Scientist: The target is a class I tRNA ligase family protein from Serratia marcescens.

Target sequence: MENAKFSTSRGHLIWARDLVKTLPRDYARFYLCLTSPEHNRNNFNRDALSQILNERLISAWNALARAYATQRWELRQNDDEANTPLLVDTMRQRLALPCRLETFSQSRLADWCLHHIGRLQELVAEESDISLKAINQQLRVLVDGLGLIMIDLHHAIVNANPLNGSEQWALPELPPITTFTNSGSYAS

Starting minibinder: SLFSFFDREALRNFREFNRLIDEFLDFLDDMDDYDEDFEEEVEEAFKRFEKEYQKLFRRARRR

Colleague: Every structure and binding outcome here comes from computation, not experiment.

Scientist: Give me a call on E39A/Y53N: keep, cut, or indifferent?

Colleague: Cut; predicted binding worsens. In the binder's second helix, Glu39 hydrogen-bonds to the backbone of target Arg10 and touches Leu13, while alanine holds neither. Binder Tyr53 lies against target Ser36, Pro37 and Gln106, but the smaller asparagine only hydrogen-bonds to Gln106. The binder also shifts, losing the salt bridge from its Asp33 to target Arg17.

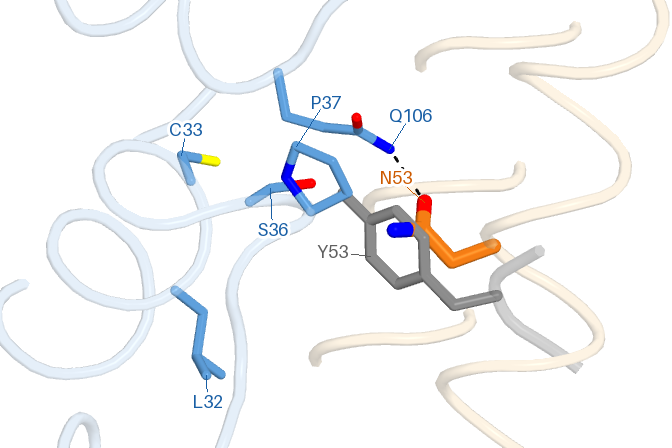
Y53N beside target Ser36, Pro37 and Gln106, with the old side chain gray, the new one orange and target residues blue. Throughout, dashed lines are the polar contacts of just the one model drawn; only those that persist from model to model count as bonds in the text.

Scientist: Suppose Y53R/F57R were present. Would the design be a poorer binder in the predictions?

Colleague: Yes, a poorer one. Binder Arg53 keeps only target Pro37. A helical turn along, Phe57 rests on target Glu38 and Phe104, whereas arginine just grazes Phe104. Flexible, charged chains probably cover this surface less well than flat rings.

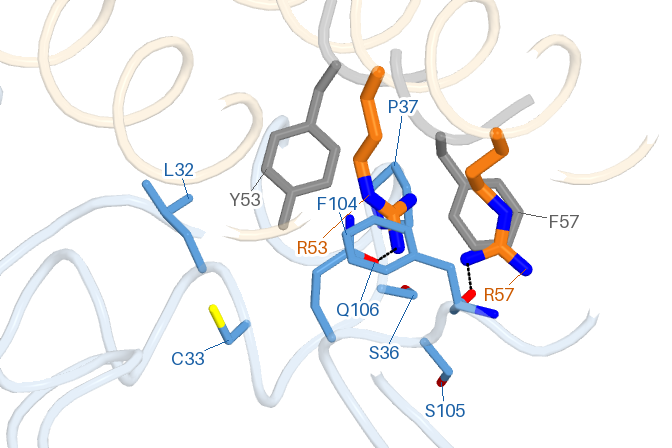
Y53R and F57R near target Ser36, Pro37, Phe104 and Gln106.

Scientist: Claim: F3E/F14M/E50L is predicted to bind better than the best design so far. Agree or disagree?

Colleague: Disagree; it's modelled as worse. Phe3, in the binder's opening loop, covers target Asp144, Gly147 and Leu148. Glutamate finds no lasting contact, perhaps repelled by Asp144. In the first helix, Met14 keeps target Phe104, Leu109 and Leu148 but loses Cys99 and Gln106, which Phe14 reaches. Binder Leu50, in the second helix, gains target Pro37, and the pose shifts.

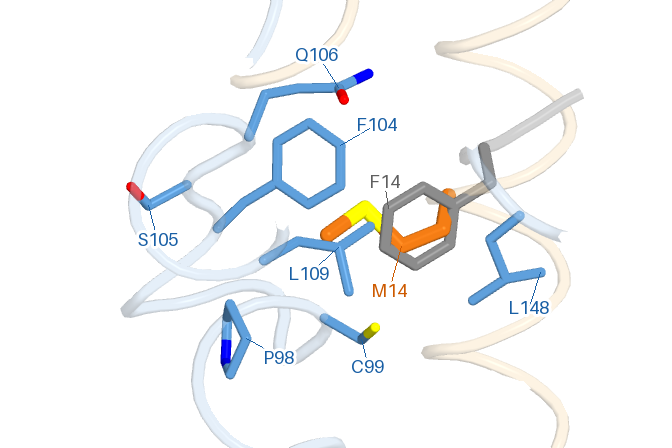
F14M among target Cys99, Phe104, Gln106, Leu109 and Leu148.

Scientist: What's the verdict on A10E/Y53F?

Colleague: Unfavourable, with weaker predicted binding. Glu10, in the binder's first helix, retains target Cys99 and adds Arg100. Without tyrosine's hydroxyl, binder Phe53 only brushes target Ser36, His39 and Gln106. The hydroxyl may help seat the ring, though either mutation could be responsible.

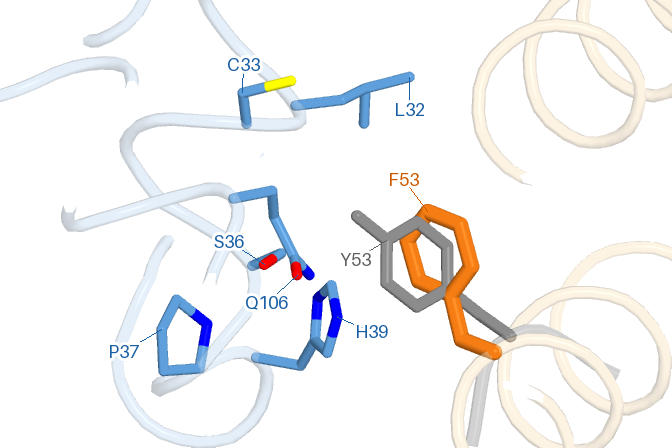
Y53F near target Ser36, Pro37, His39 and Gln106.

Scientist: Evaluate F6M/E39T/R61F against the best design so far.

Colleague: It's predicted to underperform. In the binder's opening loop, Phe6 touches target Leu95, Cys99 and Leu148, while methionine keeps only Cys99. Binder Thr39 has no stable contact. Near the second helix's end, Phe61 still touches target Glu102 but cannot make arginine's hydrogen bond to its backbone. The pose moves as well.

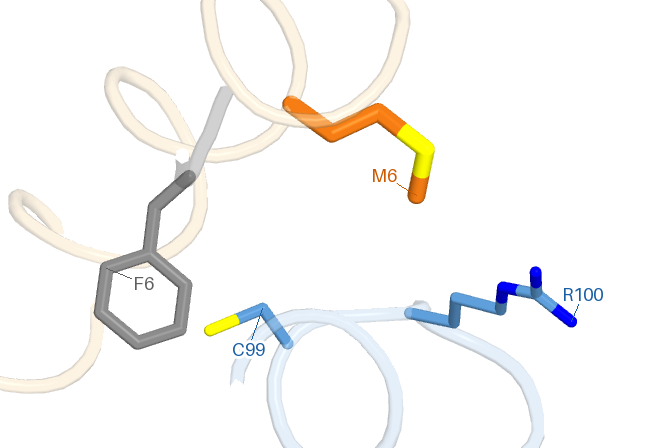
F6M near target Cys99 and Arg100, with the old binder laid onto the new pose.

Scientist: Your call on F5W/A10H/N13K: keep, cut, or indifferent?

Colleague: Cut; computed binding worsens. In the binder's opening loop, the larger Trp5 keeps target Leu95 but trades Asp144 for Arg92, and binder Phe3 loses Asp144 too. In the first helix, His10 adds a hydrogen bond to the backbone of target Cys99, and Lys13 touches target Phe104 as asparagine does. Loosening the loop may outweigh the new bond.

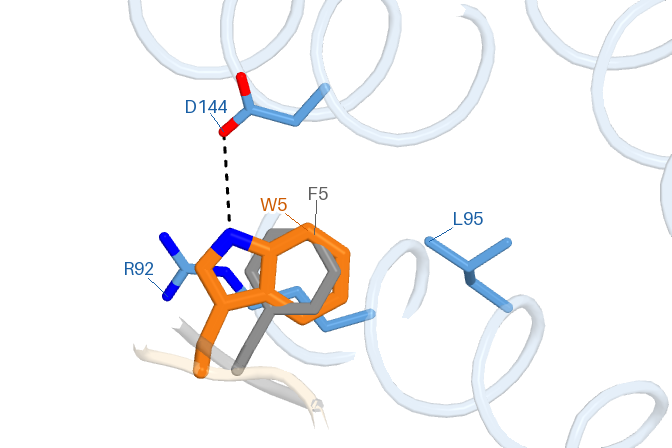
F5W beside target Arg92, Leu95 and Asp144.

Scientist: Suppose D22A/E39Y were present. Would you expect a poorer binder?

Colleague: Yes, a far poorer one in the prediction. Asp22, in the binder's first helix, forms salt bridges with target Arg25 and Arg29, which alanine cannot do. Tyrosine replaces Glu39's acid with a bulky ring. The mutant has no reliable modelled placement, so its contacts can't be read.

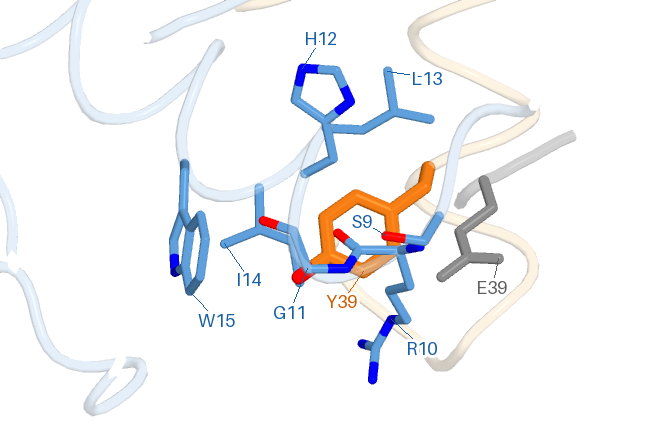
E39Y near target Arg10 and Leu13, with the mutant laid onto the earlier design's pose.

Scientist: Claim: N13F/F46I improves predicted binding. Agree or disagree?

Colleague: Disagree; it comes out worse. Binder Asn13 touches target Phe104, but phenylalanine finds no steady partner, and binder Phe17 loses Phe104 too. In the second helix, Phe46 meets target Phe44, which the shorter isoleucine hardly reaches.

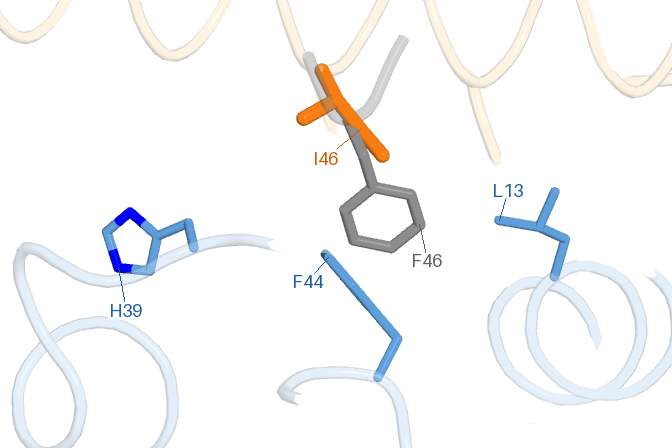
F46I near target Leu13, His39 and Phe44.

Scientist: What's the verdict on F6I/E50L?

Colleague: Neutral. Predicted binding is about unchanged. Binder Ile6 preserves the contacts with target Leu95, Cys99 and Leu148, suggesting that a ring is unnecessary there. Binder Glu50 only skims target Asn42, while leucine rests on Pro37, to no net benefit. The starting design stays.

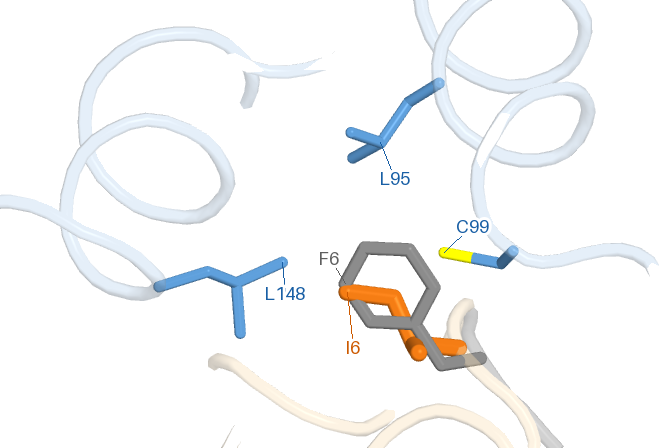
F6I against target Leu95, Cys99 and Leu148.

Scientist: Evaluate how F49Y/R63Q affects the binder.

Colleague: It's predicted to outperform, and becomes the best design so far. The contacts don't readily explain why. In the binder's second helix, Tyr49 has less contact with target Leu32 than phenylalanine has, and terminal Gln63 loses arginine's hold on target Leu101. Binder Arg61 does gain a hydrogen bond to the backbone of target Phe104, but so does it in the neutral F6I/E50L mutant.

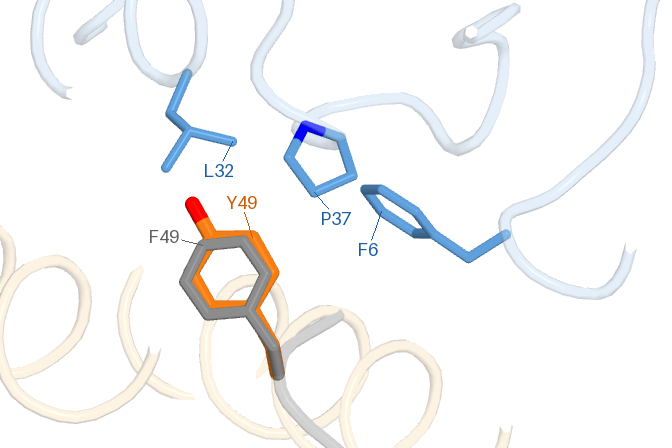
F49Y near target Phe6, Leu32 and Pro37.

Scientist: With those carried forward, give me a call on S1V/D22K/E43R: keep, cut, or indifferent?

Colleague: Cut; predicted binding worsens sharply. Binder Lys22 loses the salt bridges to target Arg25 and Arg29 and brings a like charge toward them, plausibly the main cost. At the binder's tip, Val1 loses serine's faint contact with target Asp144. In the second helix, Arg43 hydrogen-bonds to target Ser9, which glutamate only brushes.

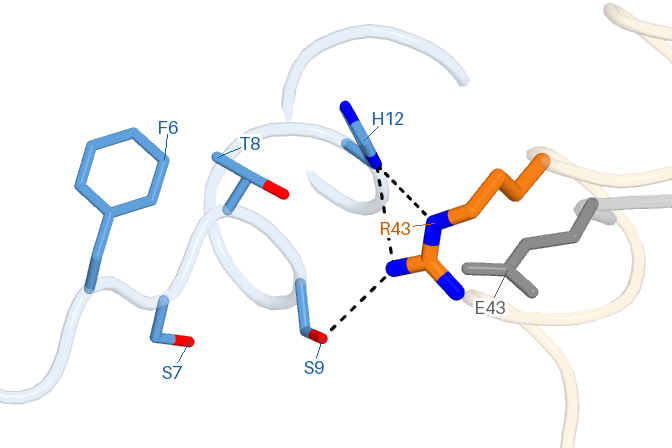
E43R near target Thr8, Ser9 and His12.

Scientist: Suppose E9Q/L25K/E43L were present. Would the modelled binder be poorer?

Colleague: Yes, it's predicted to be. Leu25, in the binder's first helix, nestles among target Leu19, Val20, Arg25, Ala28 and Leu32. Lysine hydrogen-bonds to the backbone of target Val20 and Leu23 but gives up Leu19 and Leu32. This largely nonpolar site probably suits a charge poorly. Binder Gln9 keeps target Leu101, and binder Leu43 picks up target Leu13.

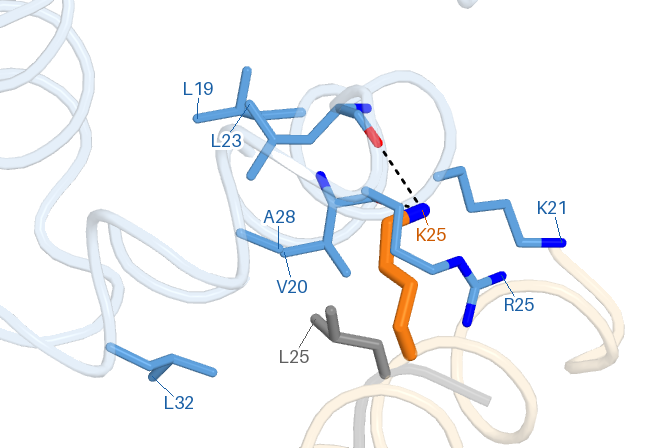
L25K among target Leu19, Val20, Leu23, Arg25, Ala28 and Leu32.

Scientist: Claim: N13V/D22W/F46I beats the best design so far. Agree or disagree?

Colleague: Disagree; it's computed to bind worse. Binder Trp22 leans on target Arg29 but cannot replace the salt bridges. Binder Phe46 now sits against target His12, Trp15 and Ala16, and isoleucine exchanges Ala16 for Phe44. Binder Val13 firms up a faint contact with target Leu101, while its neighbour Ala10 loses target Cys99.

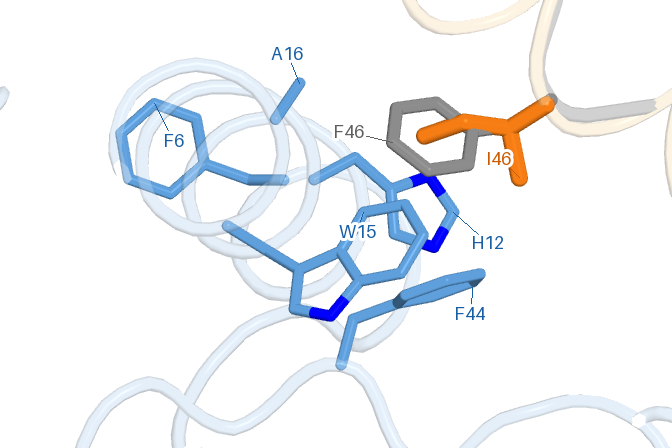
F46I near target His12, Trp15, Ala16 and Phe44.

Scientist: What's the verdict on L2V/F6V/A60V?

Colleague: Favourable: predicted binding improves, so all three carry forward. Binder Leu2 touches target Asp144, whereas Val2 hydrogen-bonds through its backbone to target Arg140. Binder Val6 keeps only target Leu148, but binder Phe3 gains Asp144, Gly147 and His154. Smaller neighbours may let that ring settle against the target. In the second helix, Val60 touches target Phe104 as alanine does. No single mutation can take the credit.

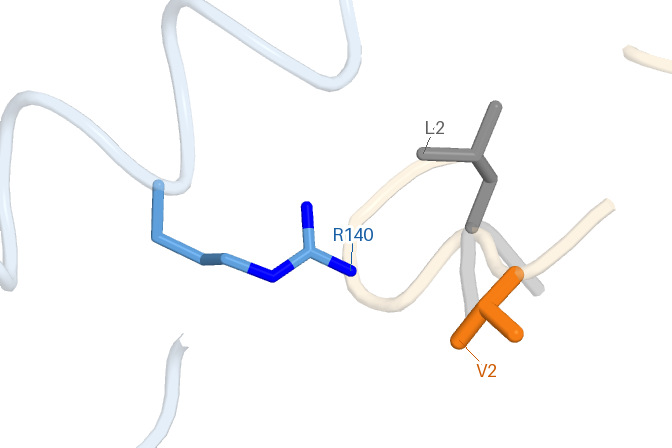
L2V beside target Arg140, with the old binder laid onto the new pose.

Scientist: Evaluate F5Y/E39D/Q54N against that design.

Colleague: It's predicted to underperform by a wide margin. Binder Phe5 now contacts target Arg92, Arg140, Val141 and Asp144, with a backbone hydrogen bond to Asp144. Tyrosine touches only Arg92 and Leu95, and binder Val2 and Phe3 lose contacts too. As with tryptophan, a larger side chain may unseat the loop. In the second helix, Asp39 gains target Leu13, but the shorter Asn54 loses glutamine's hydrogen bond to the backbone of target Pro37.

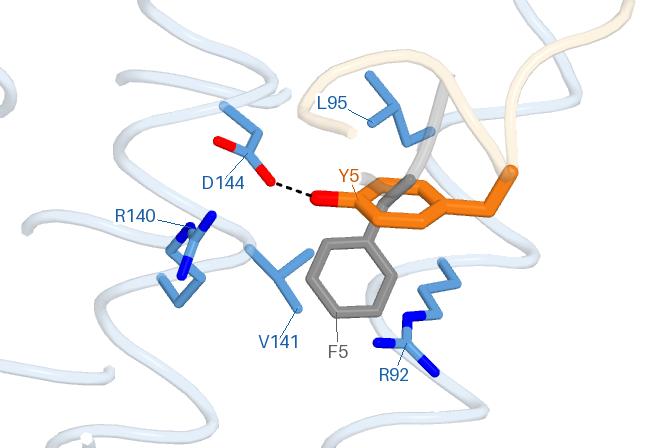
F5Y near target Arg92, Leu95, Arg140, Val141 and Asp144.

Scientist: Your call on A10M/F17R/L25I: keep, cut, or indifferent?

Colleague: Cut; modelled binding is much worse. All three lie in the binder's first helix. Met10 adds target Leu95 and Arg100. Arg17 hydrogen-bonds to target Gln106 and the Leu148 backbone but loses phenylalanine's contact with Phe104. Ile25 keeps only target Arg25 and Ala28, suggesting that leucine's shape matters as well as its hydrophobicity. Binder Tyr53 also leaves target Ser36 and Pro37.

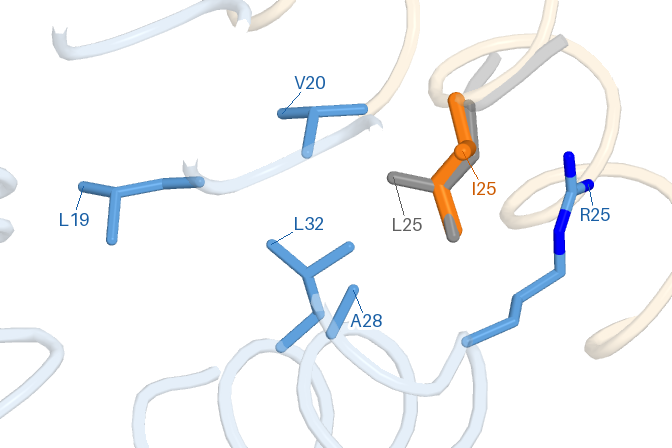
L25I among target Leu19, Val20, Arg25, Ala28 and Leu32.

Scientist: Suppose F14W/D22W/Y34L were present. Would predicted binding be poorer?

Colleague: Yes, far poorer. Binder Trp14 reaches target Cys33 and Ile149 but loses Cys99. Binder Trp22 lies against target Arg25 and Arg29 with no charge to pair with them. Position 34, between the binder's helices, has no lasting contact either way. Binder Phe5 and Val6 also lose contacts, so the added bulk may disturb the opening loop.

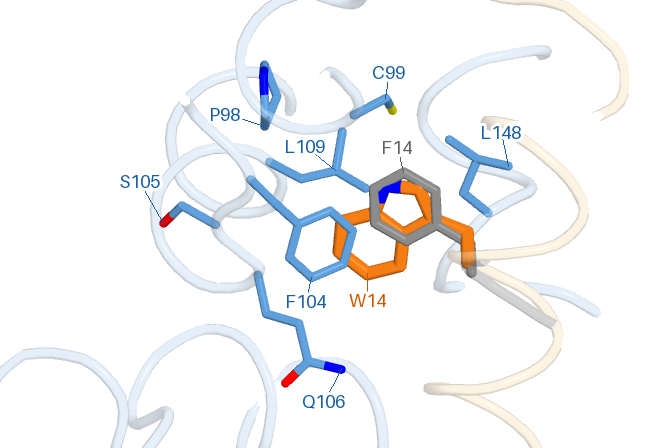
F14W among target Cys99, Phe104, Gln106, Leu109 and Leu148.

Scientist: Claim: D7P/F38Y/E50M is a better predicted binder than the best design so far. Agree or disagree?

Colleague: Agree, it's computed to bind better, and it carries forward. In the binder's second helix, Met50 keeps target Pro37 while giving up glutamate's salt bridge to Arg41, and Tyr38 touches target Leu13 as phenylalanine does. Binder Asp29 gains target Val20. Position 7 has no steady contact before or after, though proline might stiffen the opening loop. The contacts leave the gain largely unexplained.

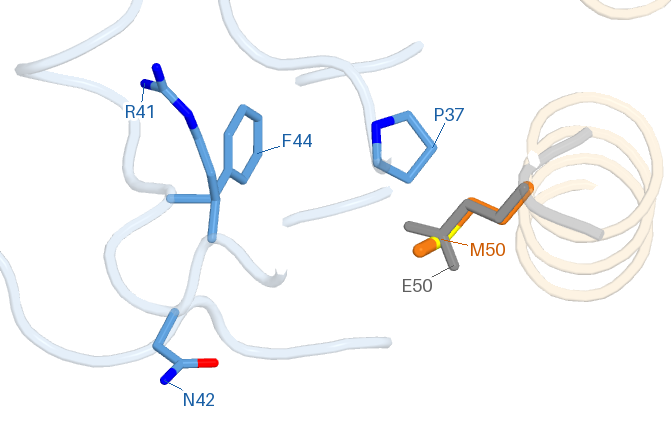
E50M near target Pro37, Arg41, Asn42 and Phe44.

Scientist: Which design is best overall?

Colleague: That one, with L2V/F6V/D7P/F38Y/F49Y/E50M/A60V/R63Q. It's predicted to bind far better than the start, with a confidently modelled interface.

Final sequence: SVFSFVPREALRNFREFNRLIDEFLDFLDDMDDYDEDYEEEVEEAFKRYMKEYQKLFRRVRRQ

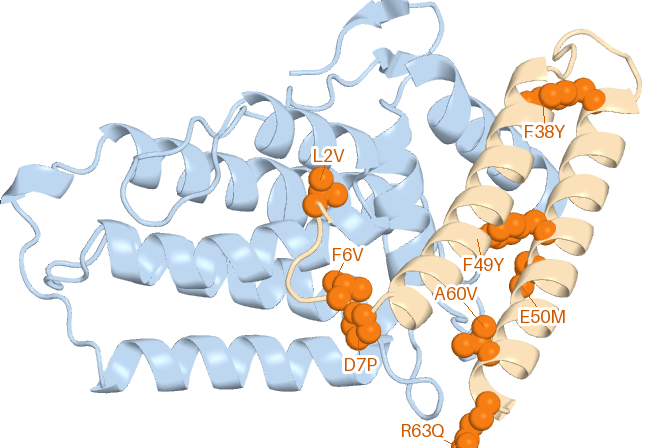
The final complex, with the target pale blue, the binder pale orange and side chains that differ from the start as orange spheres.

Scientist: What does this target want from a binder?

Colleague: The mutations came in groups, so each preference is an inference. The predictions favour an opening loop with phenylalanines at 3 and 5 and backbone hydrogen bonds to target Arg140 and Asp144, with compact valines fitting at 2 and 6.

In the first helix, they favour a small residue at 10, Phe14 and Phe17 against target Phe104 and Gln106, and Leu25 in the nonpolar site around target Val20 and Leu32. Binder Asp22 should stay acidic to pair with target Arg25 and Arg29. In the second helix, they favour rings at 46, 53 and 57, against target Trp15, Pro37 and Phe104 respectively. Binder Glu39 is safest kept, since every mutant replacing it fares worse, though its contacts don't fully explain that.

They disfavour removing or reversing the charge at 22, enlarging the rings at 5 or 14, and putting charged side chains in place of well-seated hydrophobic ones, even when that brings new hydrogen bonds.